Researcher: The target is [ribosomal protein bS18]-alanine N-acetyltransferase from Bacillota: MRFERLEYKHLSQMAEIEREAFDMPWTENMFIPEVENPSAYYIVGVRGEEVVCYGGFHSVLDEAHVTNIAVKSTDRGKGIGKFLMSELISRAKLKGASVMMLEVRDGNVPAIKLYEGFGFRVVGVRKKYYNNLHDALIMTLDLNEDANGGV

The starting minibinder is: MIERKEYKSKKSGKIIYVLRPESDEDIEEALEALEELGIDIDDYDLVVMFFDDDRVVVQLIKGKEVETVKL

Modelled complex:
């Protein structure tokens, strides 16, 4: 598997993974701005012509707002999500972000544990956020704790 | 995972890309606030709106340039 930057050729398969993974999936057309917006950063994992995984964030002010991290169901449990998050954190630091934030369904224990392992902490809850049924945990990571110690 | 929405502005018909949307009324209030600041969203290639608790942040993109407005 190789990793590459987001391109228009990825969007149809990303939309398929969205429909598999999320209650409120993005459409292919909704991903077009992610290719065109200079403040968006995505990494896409491919195997031949197959999109296997992706993750991204928007730089907003001095903050990195994770849009999602998604892995095809057939490829979950192999550390791909951990790799994607590690790459997004590294890139956000290089872009000068002071904090990274995300939302995760409150029942998604594997994802919550993964994010806690990187140092994310819960700071809030969005009630009935997903399809008016499931709460979202708001988690943040302070990016300054690692980056500025050597100056 | 962030919630996302395409919103068609009632006034101009331009598509706004909204992250963490609250309600259509909140989106239209934000668009009205932009107009009060003298910003015409039709002048831009891409409009991205972020709702984050008490904050609304709008990114106005033209080519490779990004203008950020806090509402």
């Amino acid at each position: 598997m190789r990793f590459e930057r987001l391109e228009y050729k990825h969007l149809s398969q990303m939309a398929e993974i969205e429909r598999e993974a999320f209650d409120m999936p993005w459409t292919e057309n909704m991903f077009i701005p992610e290719v065109e917006n200079p403040s968006a950063y995505y990494i896409v994992g491919v195997r031949g012509e197959e999109v296997v995984c992706y993750g991204g964030f928007h730089s907003v002010l001095d903050e990195a707002h994770v849009t999602n991290i998604a892995v095809k169901s057939t490829d979950r449990g192999k550390g791909i999500g951990k790799f994607l998050m590690s790459e997004l954190i590294s890139r956000a630091k290089l872009k000068g972000a002071s904090v990274m934030m995300l939302e995760v369904r409150d029942g998604n224990v594997p994802a919550i544990k993964l994010y806690e392992g990187f140092g994310f902490r819960v700071v809030g809850v969005r009630k009935k956020y997903y399809n008016n049924l499931h709460d979202a945990l708001i988690m943040t990571l302070d990016l300054n704790e690692d980056a500025n110690g050597g100056v | 995972m962030i919630e996302r929405k395409e919103y068609k502005s009632k006034k101009s018909g331009k598509i706004i890309y909204v992250l963490r949307p609250e309600s259509d009324e909140d989106i239209e209030e934000a668009l009205e606030a932009l107009e009060e600041l003298g910003i015409d969203i039709d002048d831009y290639d891409l409009v991205v709106m972020f709702f984050d608790d008490d904050r609304v942040v709008v990114q106005l993109i033209k080519g490779k340039e990004v203008e950020t407005v806090k509402l």

Modeller: Every structure and binding outcome here is a computational prediction, not a measurement.

Researcher: Evaluate R20Q: better binder, worse binder, or equivalent?

Modeller: A worse binder, as modelled. Binder loop residue R20 hydrogen-bonds to target H65 and forms a salt bridge with target E103. Glutamine loses both, which probably explains the drop.

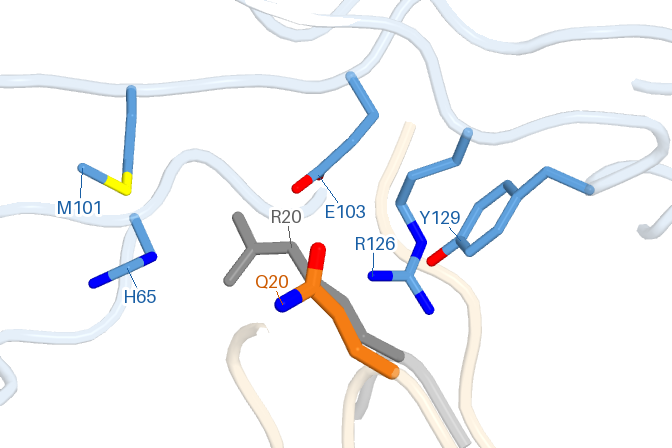
R20Q beside target H65 and E103, with the old side chain gray, the new one orange and target residues blue. These views use one predicted model apiece and draw its polar contacts as dashes; the text follows the consensus of the predictions, so the two can differ.

Researcher: Predict the outcome of M1F+K5Y on complex formation.

Modeller: It is predicted to be disfavoured. The binder's terminal M1 rests against target F22 and N68, while its strand residue K5 only grazes target M30. The variant cannot be placed reliably, and neither mutation can be singled out.

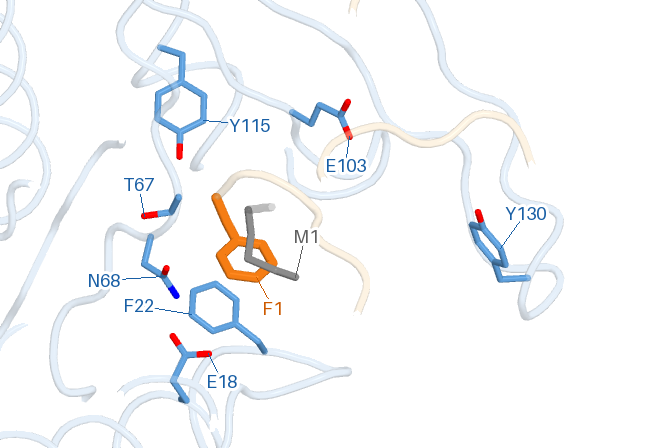
M1F with target F22, N68, E103 and Y130.

Researcher: Can you tell me whether R20D damages the interface?

Modeller: Yes, binding is expected to suffer. Aspartate pairs with target R126, but binder D52 loses its own bridge to that residue. A negative charge also now sits beside target E103, probably turning attraction into repulsion.

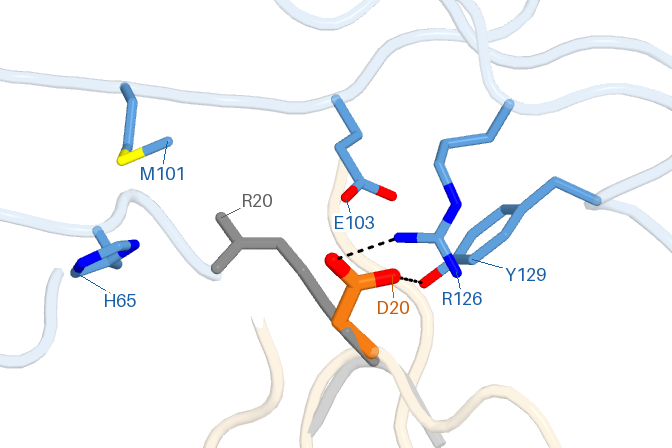
R20D with target E103, R126 and Y129.

Researcher: Is it true, as my colleague thinks, that E6N+V48R binds more poorly than the incumbent?

Modeller: Yes, far more poorly, by prediction. Both original strand residues only brush the target, E6 at target N29 and M30, V48 at target N37 and H58. No reliable binding arrangement emerges, so the cause is unclear.

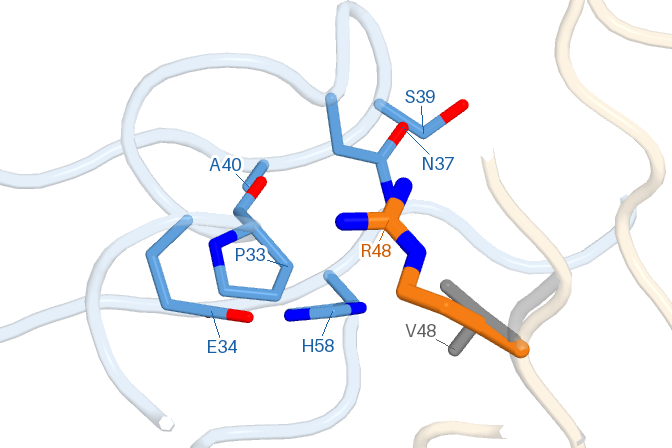
V48R laid onto the earlier design's pose, near target N37 and H58.

Researcher: Does E3V help or hurt?

Modeller: It helps predicted binding and becomes the incumbent. This binder loop position keeps its contacts with target M24 and Y129 and adds target Y130. That largely nonpolar patch probably suits valine better than a charged glutamate.

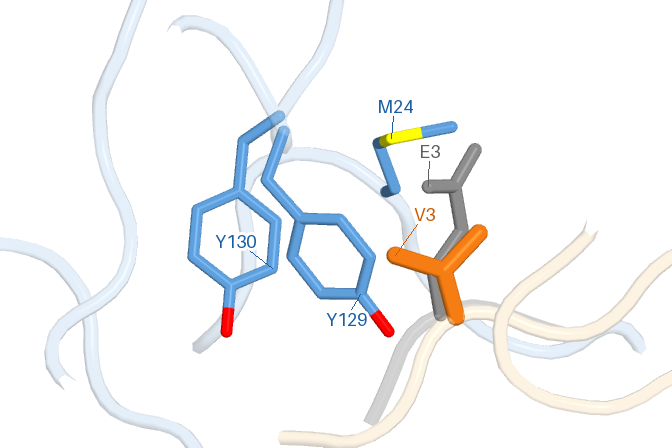
E3V with target M24, Y129 and Y130.

Researcher: Does I61V show enhanced affinity over the incumbent?

Modeller: No, predicted affinity is comparable, so the incumbent stays. On the binder's fourth strand, isoleucine touches target N37 and P38. The shorter valine keeps only the latter, at little apparent cost.

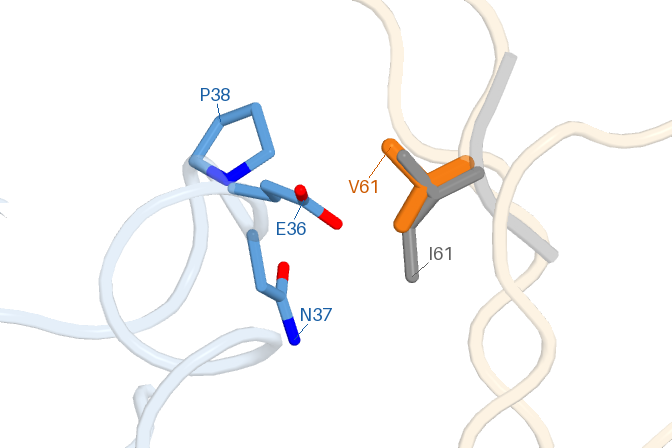
I61V with target N37 and P38.

Researcher: Evaluate D52G+V57I: better, worse, or equivalent?

Modeller: Equivalent in the prediction, and not adopted. Glycine on the binder's third strand gives up a salt bridge to target R126, while isoleucine on the fourth extends contact from target V60 to L61. The effects may cancel, or both may be small.

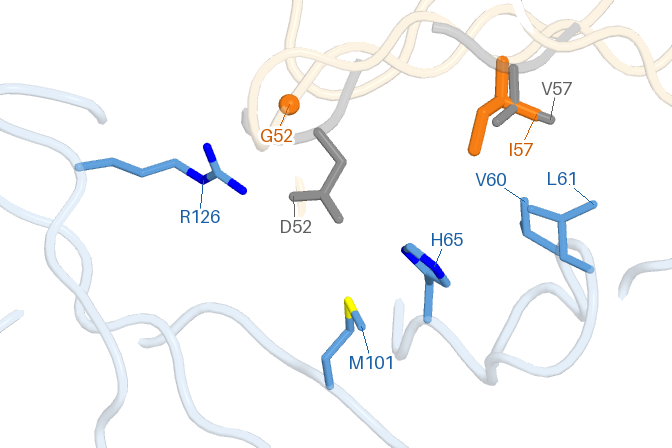
D52G+V57I with target V60, L61 and R126.

Researcher: Predict how I2H affects complex formation.

Modeller: It is predicted to be disfavoured. Binder loop residue I2 lies against target W26 and T67. Histidine keeps the backbone hydrogen bonds and adds a bond to target V66, but loses the tryptophan packing, and binder R20 loses its bond to target H65. A nonpolar side chain seems to fit better.

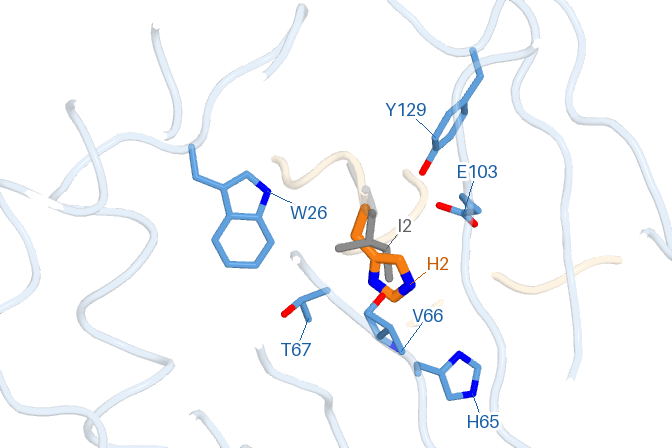
I2H with target W26, H65, V66 and T67.

Researcher: Can you tell me whether D52S+Q59W damages the interface?

Modeller: Yes, modelled binding suffers greatly. Serine drops the bridge to target R126. Tryptophan, on the fourth strand, trades a hydrogen bond to the backbone of target S59 for packing against target H58 and V60. The binder's N-terminal segment also loses contacts, though blame cannot be divided between the mutations.

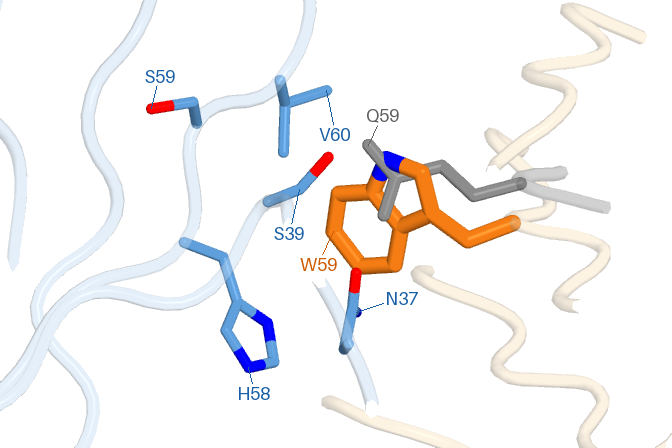
Q59W with target H58, S59 and V60.

Researcher: My colleague thinks R20Y+V66T binds more poorly than the incumbent. Is that so?

Modeller: Yes, the prediction agrees. Tyrosine hydrogen-bonds to target H65 and E103 but cannot form a salt bridge. Threonine on the binder's fifth strand loosens contact with target P38. Either loss could matter.

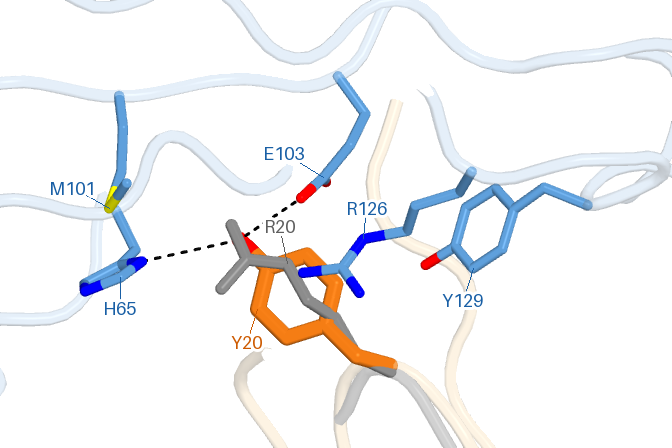
R20Y with target H65, E103, R126 and Y129.

Researcher: Does L46Y+I61V help or hurt?

Modeller: It helps computed binding, and both mutations join E3V in the incumbent. Tyrosine on the third strand keeps target P33 and E36 and exchanges target N37 for I32, while valine now meets target E36 and N37. Binder Q59 gains a hydrogen bond to target H58. Since I61V alone is neutral, the gain probably comes from tyrosine or the pairing.

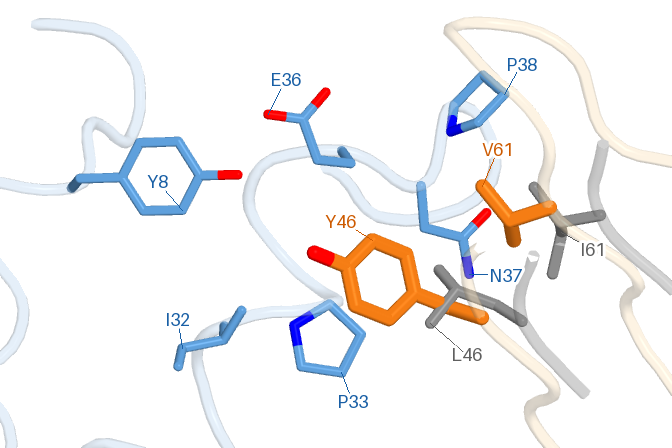
L46Y+I61V with target I32, P33, E36 and N37.

Researcher: Does I2Y+R20F show enhanced affinity?

Modeller: No, predicted affinity is greatly diminished. Tyrosine gains target H65 and E103 but no longer leans on target W26. Phenylalanine loses arginine's hydrogen bond and salt bridge. The added aromatic contacts apparently cannot compensate.

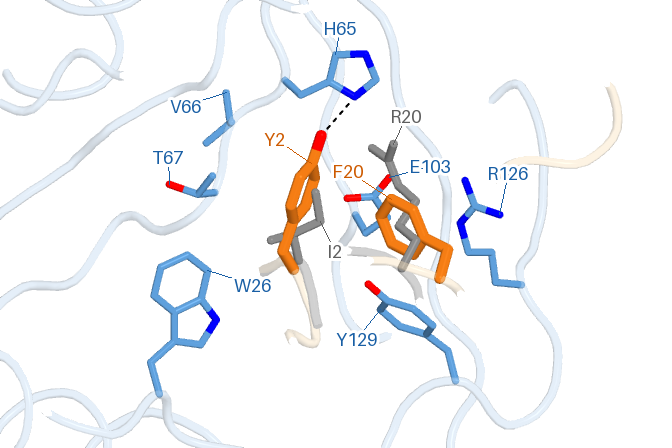
I2Y+R20F with target W26, H65, E103 and R126.

Researcher: Evaluate Y46M: better, worse, or equivalent?

Modeller: A worse binder, by prediction. Methionine touches the same residues as the original leucine and misses target I32, while binder Q59 loses hydrogen bonds to target N37 and H58. The ring's reach along the target helix seems useful.

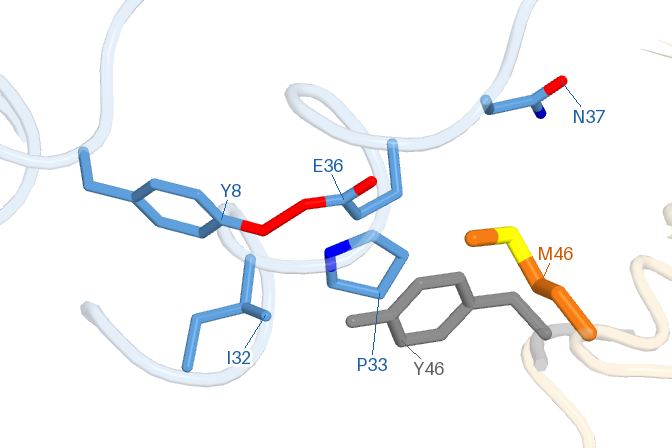
Y46M with target I32, P33, E36 and N37.

Researcher: Predict the outcome of I2M on complex formation.

Modeller: It is predicted to leave it about the same, so isoleucine stays. Methionine keeps the backbone hydrogen bonds and packing on target T67, swapping packing on target W26 for H65. That suggests nonpolar character matters more than the tryptophan contact itself.

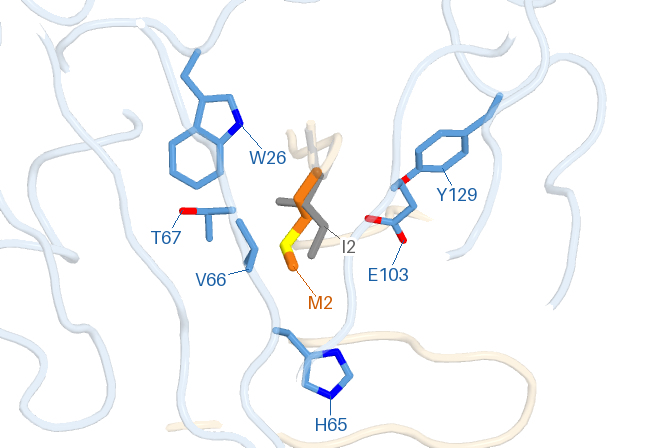
I2M with target W26, H65 and T67.

Researcher: Can you tell me whether V57I alone damages the interface?

Modeller: No, binding is expected to hold, and the incumbent is unchanged. Both side chains touch target V60 and L61 here, so the extra methyl group finds no new partner.

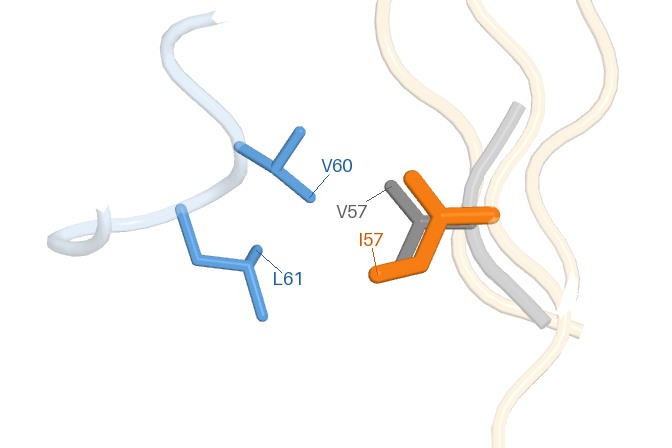
V57I with target V60 and L61.

Researcher: Does V3L+R20F bind more poorly, as my colleague suspects?

Modeller: Yes, much more poorly in the model. Leucine retains valine's contacts, but phenylalanine loses the polar links to target H65 and E103, and binder D52 loses its bridge to target R126. R20F is the likelier cause, though no variant isolates it.

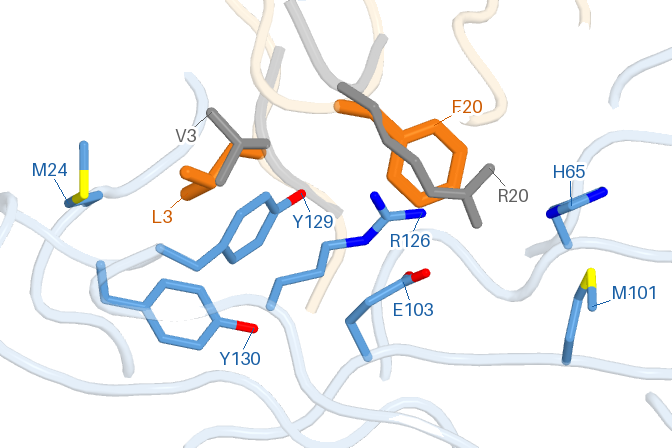
V3L+R20F with target M24, E103, R126 and Y130.

Researcher: Does R4Q help or hurt?

Modeller: It helps predicted binding greatly and joins the incumbent. On the binder's first strand, glutamine still lies against target W26 and M30 and hydrogen-bonds to the latter's backbone. It gives up a salt bridge with target E34, so the contacts do not explain the gain.

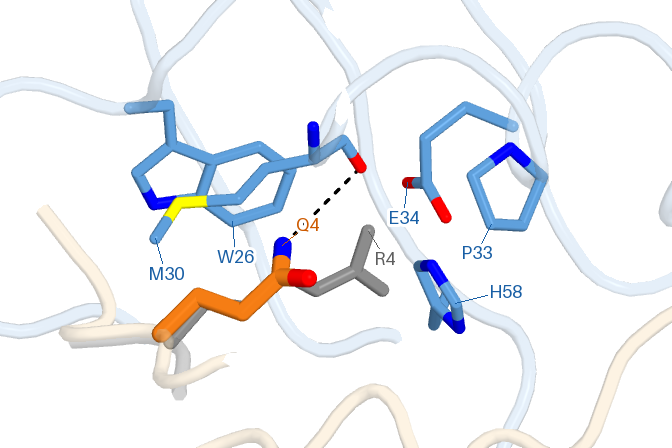
R4Q with target W26, M30 and E34.

Researcher: Does E22G+Y46L show enhanced affinity?

Modeller: No, modelled affinity is diminished. Binder loop position 22 has no lasting target contact either way. Leucine loses target I32, and binder Q59 loses its bond to target H58. This echoes Y46M, although glycine's flexibility could contribute.

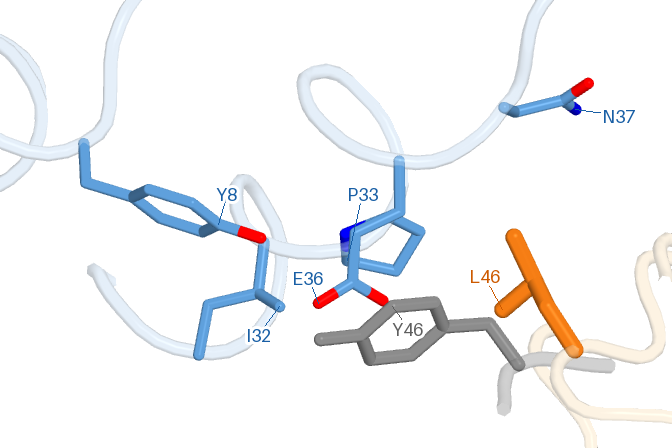
Y46L with target I32, P33, E36 and N37.

Researcher: Evaluate V61T: better, worse, or equivalent?

Modeller: A far worse binder, as computed. Threonine keeps target E36 but loses target N37, and binder K64 loses its salt bridge to that glutamate. It is about valine's size, so its polarity is the likely problem.

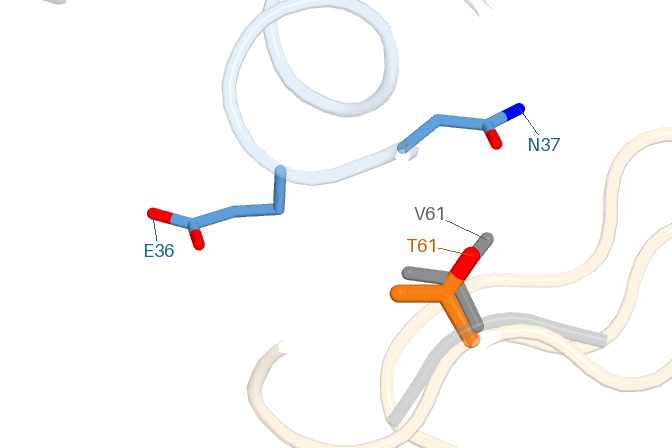
V61T with target E36 and N37.

Researcher: Which design is best overall?

Modeller: The one carrying E3V+R4Q+L46Y+I61V, which has a confidently modelled interface and is predicted to bind far better than the start: MIVQKEYKSKKSGKIIYVLRPESDEDIEEALEALEELGIDIDDYDYVVMFFDDDRVVVQLVKGKEVETVKL

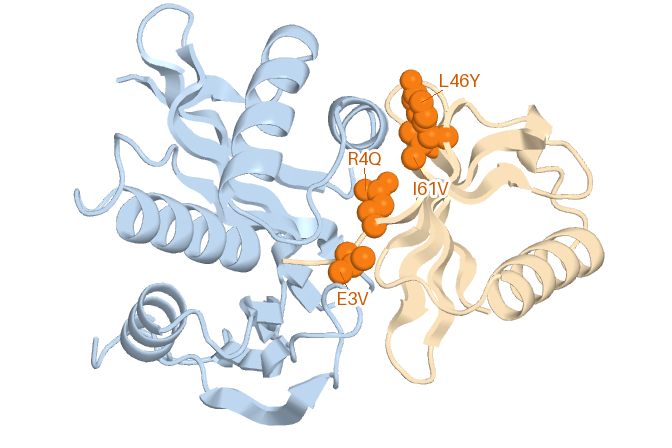
The final complex, with the target pale blue, the binder pale orange and side chains that differ from the start as orange spheres.

Researcher: What does this target want from a binder?

Modeller: The predictions favour a nonpolar binder N-terminus held by backbone hydrogen bonds. That means M1 against target F22 and M24, isoleucine or methionine at position 2 against target T67, and V3 among target M24, Y129 and Y130. At binder position 4, beside target W26 and M30, they strongly prefer glutamine to arginine.

They also favour binder R20, whose positive charge pairs with target E103, and binder Y46, whose ring lies along target I32, P33 and E36. Binder position 61 suits a branched nonpolar side chain, and position 57 accepts valine or isoleucine. The hydrogen bonds of binder Q59 look worth keeping, though that evidence comes from paired mutations and indirect changes.

On the binder, the predictions argue against replacing R20, putting histidine at 2 or threonine at 61, and giving up the ring at 46. Extra contacts alone are a poor guide, since several variants gain them and are still predicted to bind more weakly.